The starting design was a 68-residue minibinder that laid two helices against a LysR family transcriptional regulator. Every structure and binding outcome described here was computed, not measured.

Target: MSSAPSLARRLKHRHLTLLLAIERHGTLTRVAAQAGISQPAASKILLEIEDLFGAPLFVRTGRGLQANALGQLAIDRAQRMLNDLSRWEQEVQALQGGHAAHLHVGAVPYVSSTLLARAIALLLERHGITVTLHRATTDHLLPMLRRHELDGMIGRLPPLAGLEGLRHQALYHQRPSLIAHRHLARRLNARAPDWAAAAALRWVLPEARTPTRHLIAEHFVRCGVAPPQPVLEAYSTDVIETLLGGDATLVSVVPTEIAQELAARGRIKAITWDWGWELPPINLIQRECADLQAPAAQTALAGILRELCGPPA

Starting design: DDDDENIRRFLEYFLMQLDYFFYRFVYEFYEHRRKNGYDNEELDRRFTREMLRKFLEYFRALFRVFFR

Modelled complex:
Amino acid sequence: MSSAPSLARRLKHRHLTLLLAIERHGTLTRVAAQAGISQPAASKILLEIEDLFGAPLFVRTGRGLQANALGQLAIDRAQRMLNDLSRWEQEVQALQGGHAAHLHVGAVPYVSSTLLARAIALLLERHGITVTLHRATTDHLLPMLRRHELDGMIGRLPPLAGLEGLRHQALYHQRPSLIAHRHLARRLNARAPDWAAAAALRWVLPEARTPTRHLIAEHFVRCGVAPPQPVLEAYSTDVIETLLGGDATLVSVVPTEIAQELAARGRIKAITWDWGWELPPINLIQRECADLQAPAAQTALAGILRELCGPPA
Amino acid sequence: DDDDENIRRFLEYFLMQLDYFFYRFVYEFYEHRRKNGYDNEELDRRFTREMLRKFLEYFRALFRVFFR
């Protein structure tokens, strides 16, 4: 007659850590070795977990355990729970240190360091919020957001399927700037734009399948020429600056605000040719909150970014 | 031969831009609806038609680059 107790009441920390260990190590023998327990003890914990779920989570294969659909859900949720516990510990430490909260914020490389520094300073000054900043591509940041390792990320939108369970708001638009070593840029700026000739220059470009790369290819095709094949693919603005500053035969493309920051350092200059298009806008991307738990710190982050960026276009 | 390489490069850029077109369409349609309201099917159809027209222009230009 009685039903089993709910999953929420029976789930223990050791269940969460075992699920992640199985994903990482693949076999119960390796899991047990890494945890400092016997293989029968690890097997017993797995049986407890599968009893909690009322179904198998893994399929035994010749290479070890492979998660089924329910197992993958359990692993994903376990990762989120452990990250939330770690976040809770960090929040306690922030309060003990005299701060109101701590945020983990991701930002893609093409978001200005000046903007980020101002936002972080205002979070501390106005709200007592400290920040860990993670700079990486969207492909790395988005999973971190979903598994609760980040509280928000600043970047361009992923494909629609990647937006499930997320909310976003446009912060600002970016325009592309052609850049080069100042000597090459001066020579090109002295002449009328010639995109067909520019296709033969030596290009440092972002990886294929980035929005910038697609827009550049489209631009040259519409000019009637094959898009340039880059001599180097790079996404980091620091790498681009170093390469272009040391080699006056190279050109690249960055957002205009990044071009201005690089130009202030004296080696790089923007070429003033008009591309005639805009990059996709920079957004703040956060997890959806169902109703009650828009944490004050995340709301403060959004408000400061909107203030610093102004109304979206 | 040269025709084989041109076919390969054409297909490579076509497939690359097709993937980007879906991404771009979703994003720009969302912004269109946000700016113009969610209840205007005529504006939605006009927006969609214009996006498709622009993609077809690109496809024709791409063909000319590799085959003319």

On the binder's first helix, Y13 met target A217, P227 and Q229, Y20 rested on target P211, H214 and L215, and Y23, V26 and Y27 covered target L157 to L160. On the second, Y58, L62, V65 and F66 followed the target from E218 past V221 to A226. Throughout, residues numbered above 68 belong to the target and the others to the binder. The template is the best design at each point.

## Variant 1: Y23W/Y58F/L62V

Predicted affinity for Y23W/Y58F/L62V fell sharply, and the starting design remained the template. Y23 had hydrogen-bonded to the target's L157 backbone and leaned on P158 and P159, while Y58 and L62 shared V221. The changes removed two hydroxyls and shortened a hydrophobic side chain, but the variant could not be placed reliably, so the cause stayed unresolved.

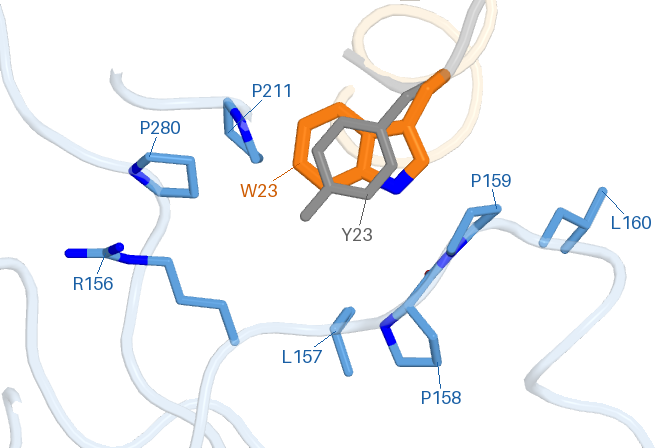
Y23W near target L157, P158, P159 and P280, with the old side chain gray, the new one orange and target residues blue. Each close-up shows one of several predicted models, with close polar atoms joined by dashes; the text follows the consensus of the predictions, so the two can differ.

## Variant 2: Q17E

With Q17E, the modelled interaction was essentially undisturbed, and the template stood. Glutamate gave up a hydrogen bond to the target's H214 backbone and brought a negative charge near E218. Binder R9 gained contacts with P227 and Q229, which may have compensated.

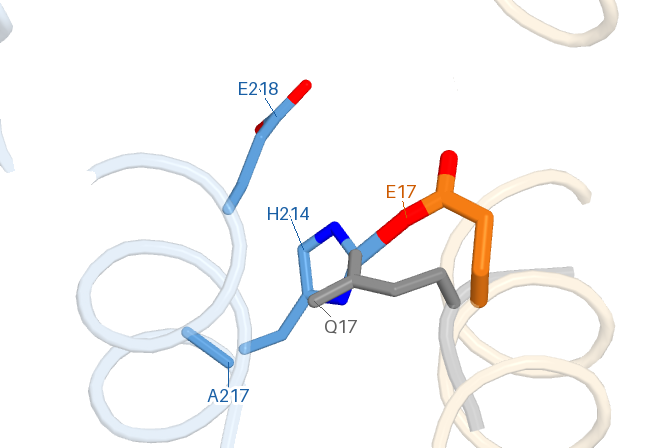
Q17E beside target H214, A217 and E218.

## Variant 3: K54D

As for K54D, the binder was predicted to bind better, and this became the template. Aspartate kept the backbone hydrogen bond with target R222 and added a salt bridge to it. Offering that arginine an opposite charge apparently outweighed any repulsion from nearby E218.

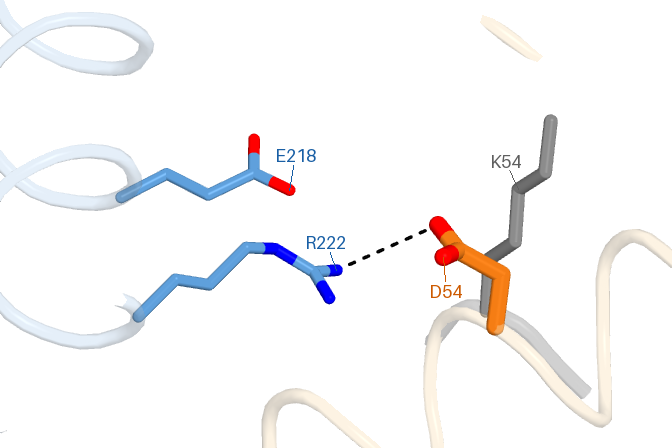
K54D beside target E218 and R222.

## Variant 4: Y30S

Predicted affinity for Y30S stayed about the same, and the change was not kept. Tyrosine had only grazed target H168 and serine made no lasting contact, suggesting that the ring contributed little.

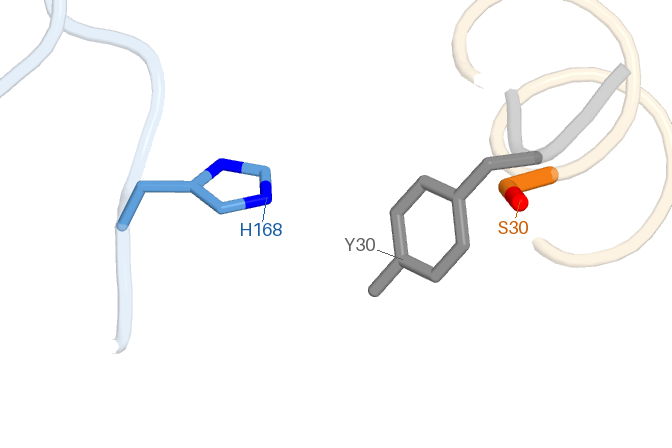
Y30S near target H168.

## Variant 5: Y27V/D54Y/Y58W

Due to Y27V/D54Y/Y58W, the computed interaction was undermined, and the template stood. V27 no longer reached target L157. Y54 hydrogen-bonded to E218 but lacked the salt bridge to R222, and binder V65 slipped off V221. W58 kept its predecessor's partners, so the other changes were likelier causes, though none was isolated.

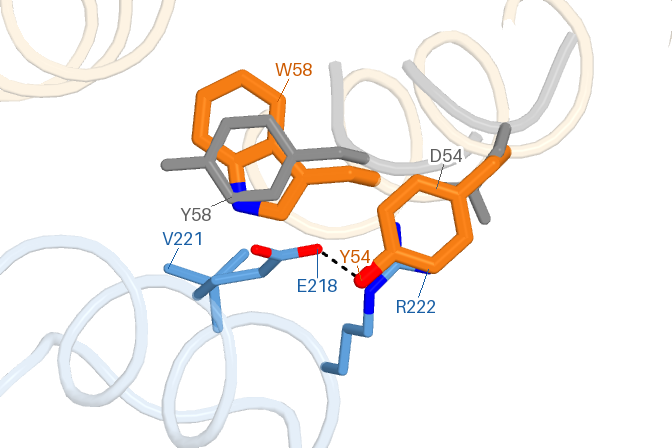
D54Y and Y58W against target E218, V221 and R222.

## Variant 6: R9V/Y20H/D54Q

As for R9V/Y20H/D54Q, the binder was predicted to bind far worse and was set aside. No dependable bound arrangement emerged. R9 had only brushed the target, so plausible costs were a smaller ring over P211, H214 and L215 and the missing charge opposite R222.

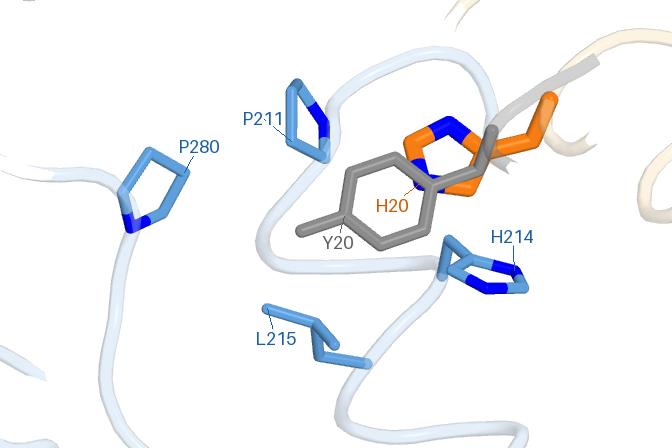
Y20H among target P211, H214, L215 and P280.

## Variant 7: A61F

Predicted affinity for A61F went down, so alanine stayed. Phenylalanine still touched target V221 and also reached R222, but binder Q17 stopped resting against H214. The added bulk may have shifted how the binder sat.

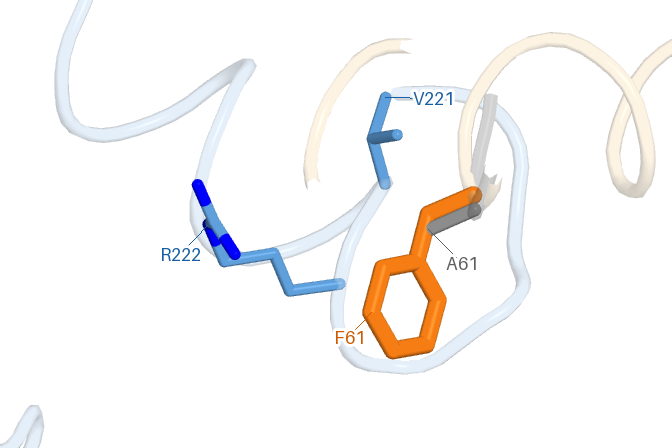
A61F beside target V221 and R222.

## Variant 8: M16L

M16L left the modelled interaction much as it was and was not adopted. Leucine preserved methionine's contacts with target H214 and also touched R209, to no evident benefit.

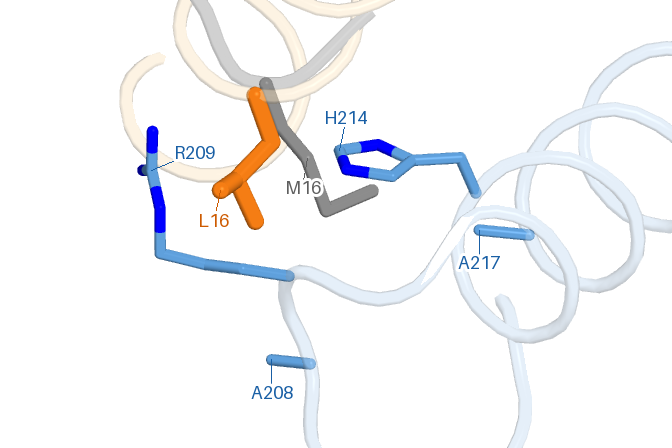
M16L near target R209, H214 and A217.

## Variant 9: Y27R/Y58E/V65G

With Y27R/Y58E/V65G, the binder ended up with far weaker predicted binding, and the template stood. Y27 had covered target L157, Y58 had lain across E218, V221 and R222, and V65 had fitted against V221 and G224 to A226. Two charged residues and a glycine probably suited these partly hydrophobic surfaces poorly, but the model was too uncertain to show new contacts.

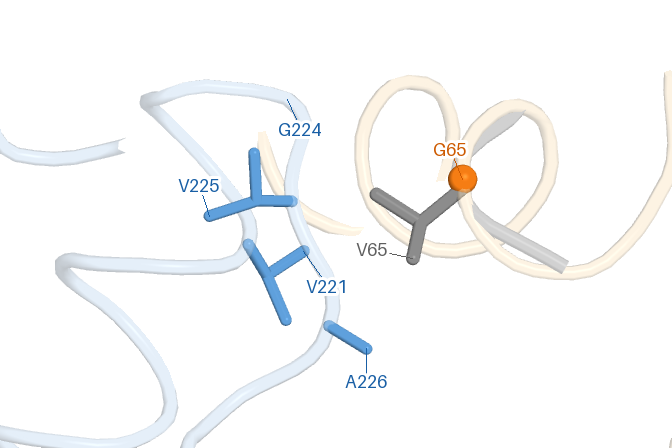
V65G, overlaid on the earlier design's pose, near target V221, G224, V225 and A226.

## Variant 10: R9F/Q17M/Y23P

Predicted affinity for R9F/Q17M/Y23P dropped steeply, and the variant, which had no reliable placement, was discarded. Q17 and Y23 had hydrogen-bonded to the target backbone at H214 and L157, respectively, while R9 was marginal. Proline lacks a backbone NH and may also have distorted the first helix.

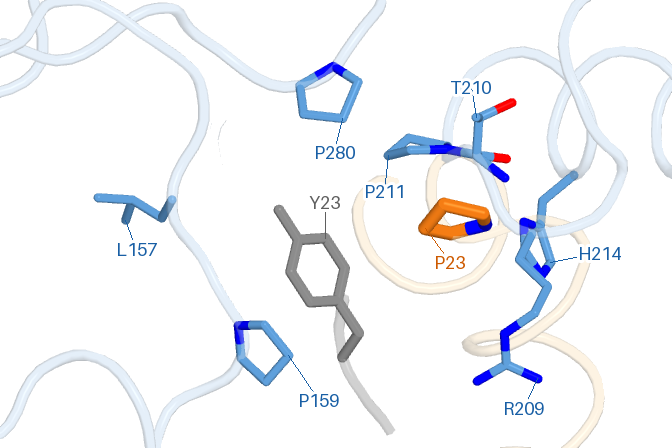
Y23P, overlaid on the earlier design's pose, near target L157, P159, P211 and P280.

## Variant 11: Y23F/D54E/V65D

Due to Y23F/D54E/V65D, the computed interaction was severely undermined, and the template was retained. With no trustworthy complex, the reasons could only be inferred. E54 kept its negative charge, but F23 had no hydroxyl to offer the target's L157 backbone, and D65 put a charge where valine had met nonpolar V221, V225 and A226.

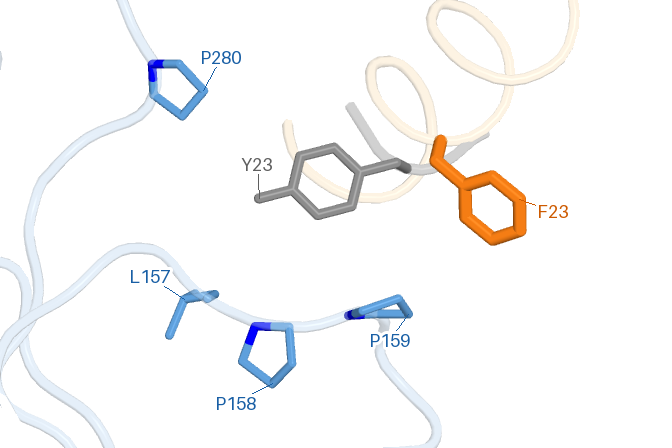
Y23F, overlaid on the earlier design's pose, near target L157, P158, P159 and P280.

## Variant 12: M16G/D19E/V26S

As for M16G/D19E/V26S, the binder was expected to bind better and became the template. G16 kept only faint contact with target H214, the longer E19 just reached R209, and S26 still sat against L160. Binder Q17 moved its hydrogen bond from H214 to E218. Attraction to R209 or a small resettling of the helix may have helped, but the contacts gave no clear explanation.

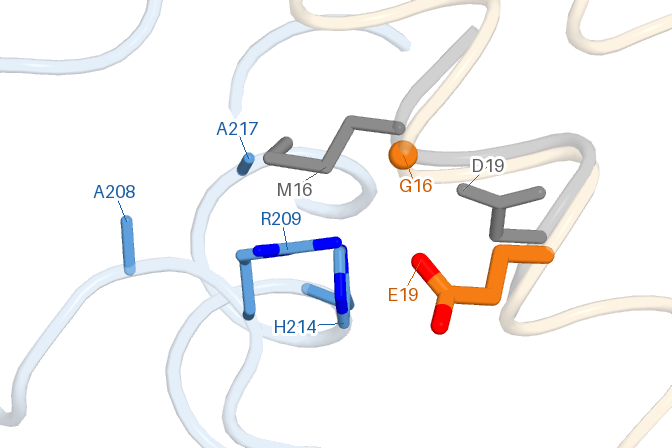
M16G and D19E near target R209, H214 and A217.

## Variant 13: R9M/D54Q/A61K

Predicted affinity for R9M/D54Q/A61K declined, and none of the changes was kept. M9 lost arginine's contacts with target P227 and Q229, and binder Q17 swung back to H214. Q54 gave up the salt bridge to R222 while K61 set a positive charge beside it, so the binder probably matched that arginine less well.

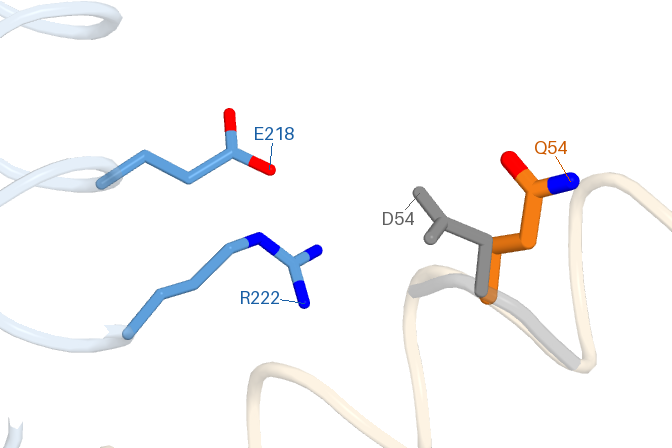
D54Q beside target E218 and R222.

## Variant 14: Q17G/E57D/F66Y

Due to Q17G/E57D/F66Y, the modelled interaction was reinforced, and all three changes entered the template. Y66 reached target P227 as well as A226, G17 gave up the hydrogen bond to E218, and position 57 still only skimmed R222. Binder Y58 gained contact with H214, and R9 switched its hydrogen bond from P227 to Q229. Broader loop coverage or room freed at 17 could have accounted for the gain.

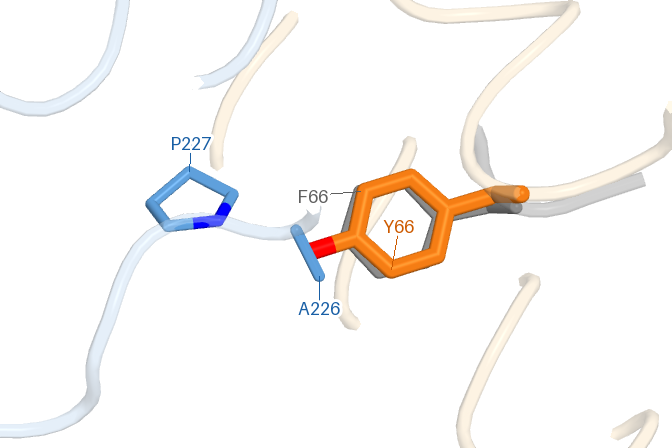
F66Y against target A226 and P227.

## Variant 15: Y13F/Y20E/Y27F

With Y13F/Y20E/Y27F, the binder was predicted to bind worse, and the template stood. F13 lost the hydrogen bond to target Q229. F27 lost one to the P158 backbone and traded L160 and L163 for P281. E20 kept L215 but not P211 or H214. Elsewhere, binder R24 gained a salt bridge to E218, while E19 lost the one it had by then formed with R209. Any of the three changes could have contributed.

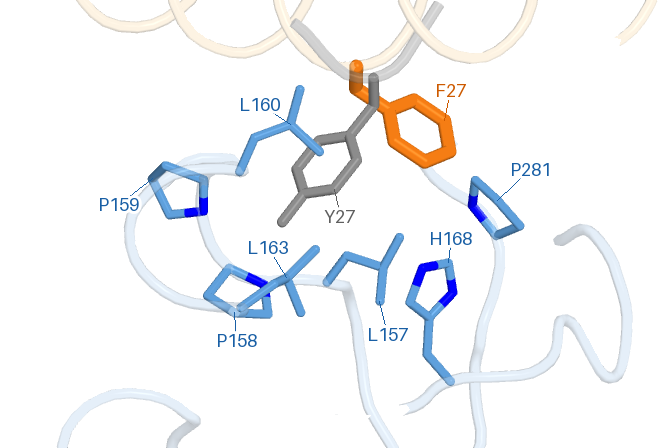
Y27F among target L157, P158, L160, L163 and P281.

## The resulting design

Variant 14 was the best overall, with a confidently modelled interface and far better predicted binding than the start. It carried M16G/Q17G/D19E/V26S/K54D/E57D/F66Y.

Final sequence: DDDDENIRRFLEYFLGGLEYFFYRFSYEFYEHRRKNGYDNEELDRRFTREMLRDFLDYFRALFRVYFR

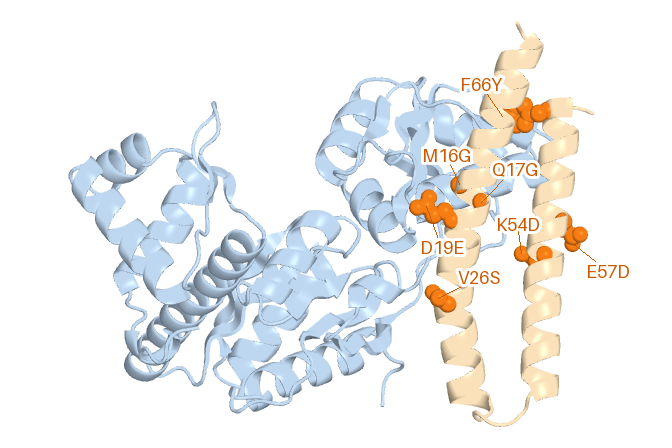
The final complex, with the target pale blue, the binder pale orange and side chains that differ from the start as orange spheres.

## What the target wanted

The predictions favored tyrosines at binder positions 13, 20, 23 and 27. Their rings covered a surface rich in proline and leucine, and Y13, Y23 and Y27 added hydrogen bonds. On the second helix, they favored Y58, a small A61, and hydrophobic L62 and V65 along target V221 to A226, with Y66 reaching P227. Apart from A61, these preferences rested on contacts and grouped changes.

The clearest single gain came from aspartate at 54, opposite target R222. Binder E19 and R9 supplied further polar links to R209 and Q229, while positions 16, 17, 26 and 30 accepted small residues. The predictions disfavored a bulky ring at 61, along with combinations that neutralized 54, replaced the first helix's interface tyrosines, or put charge or glycine into the second helix's hydrophobic contacts.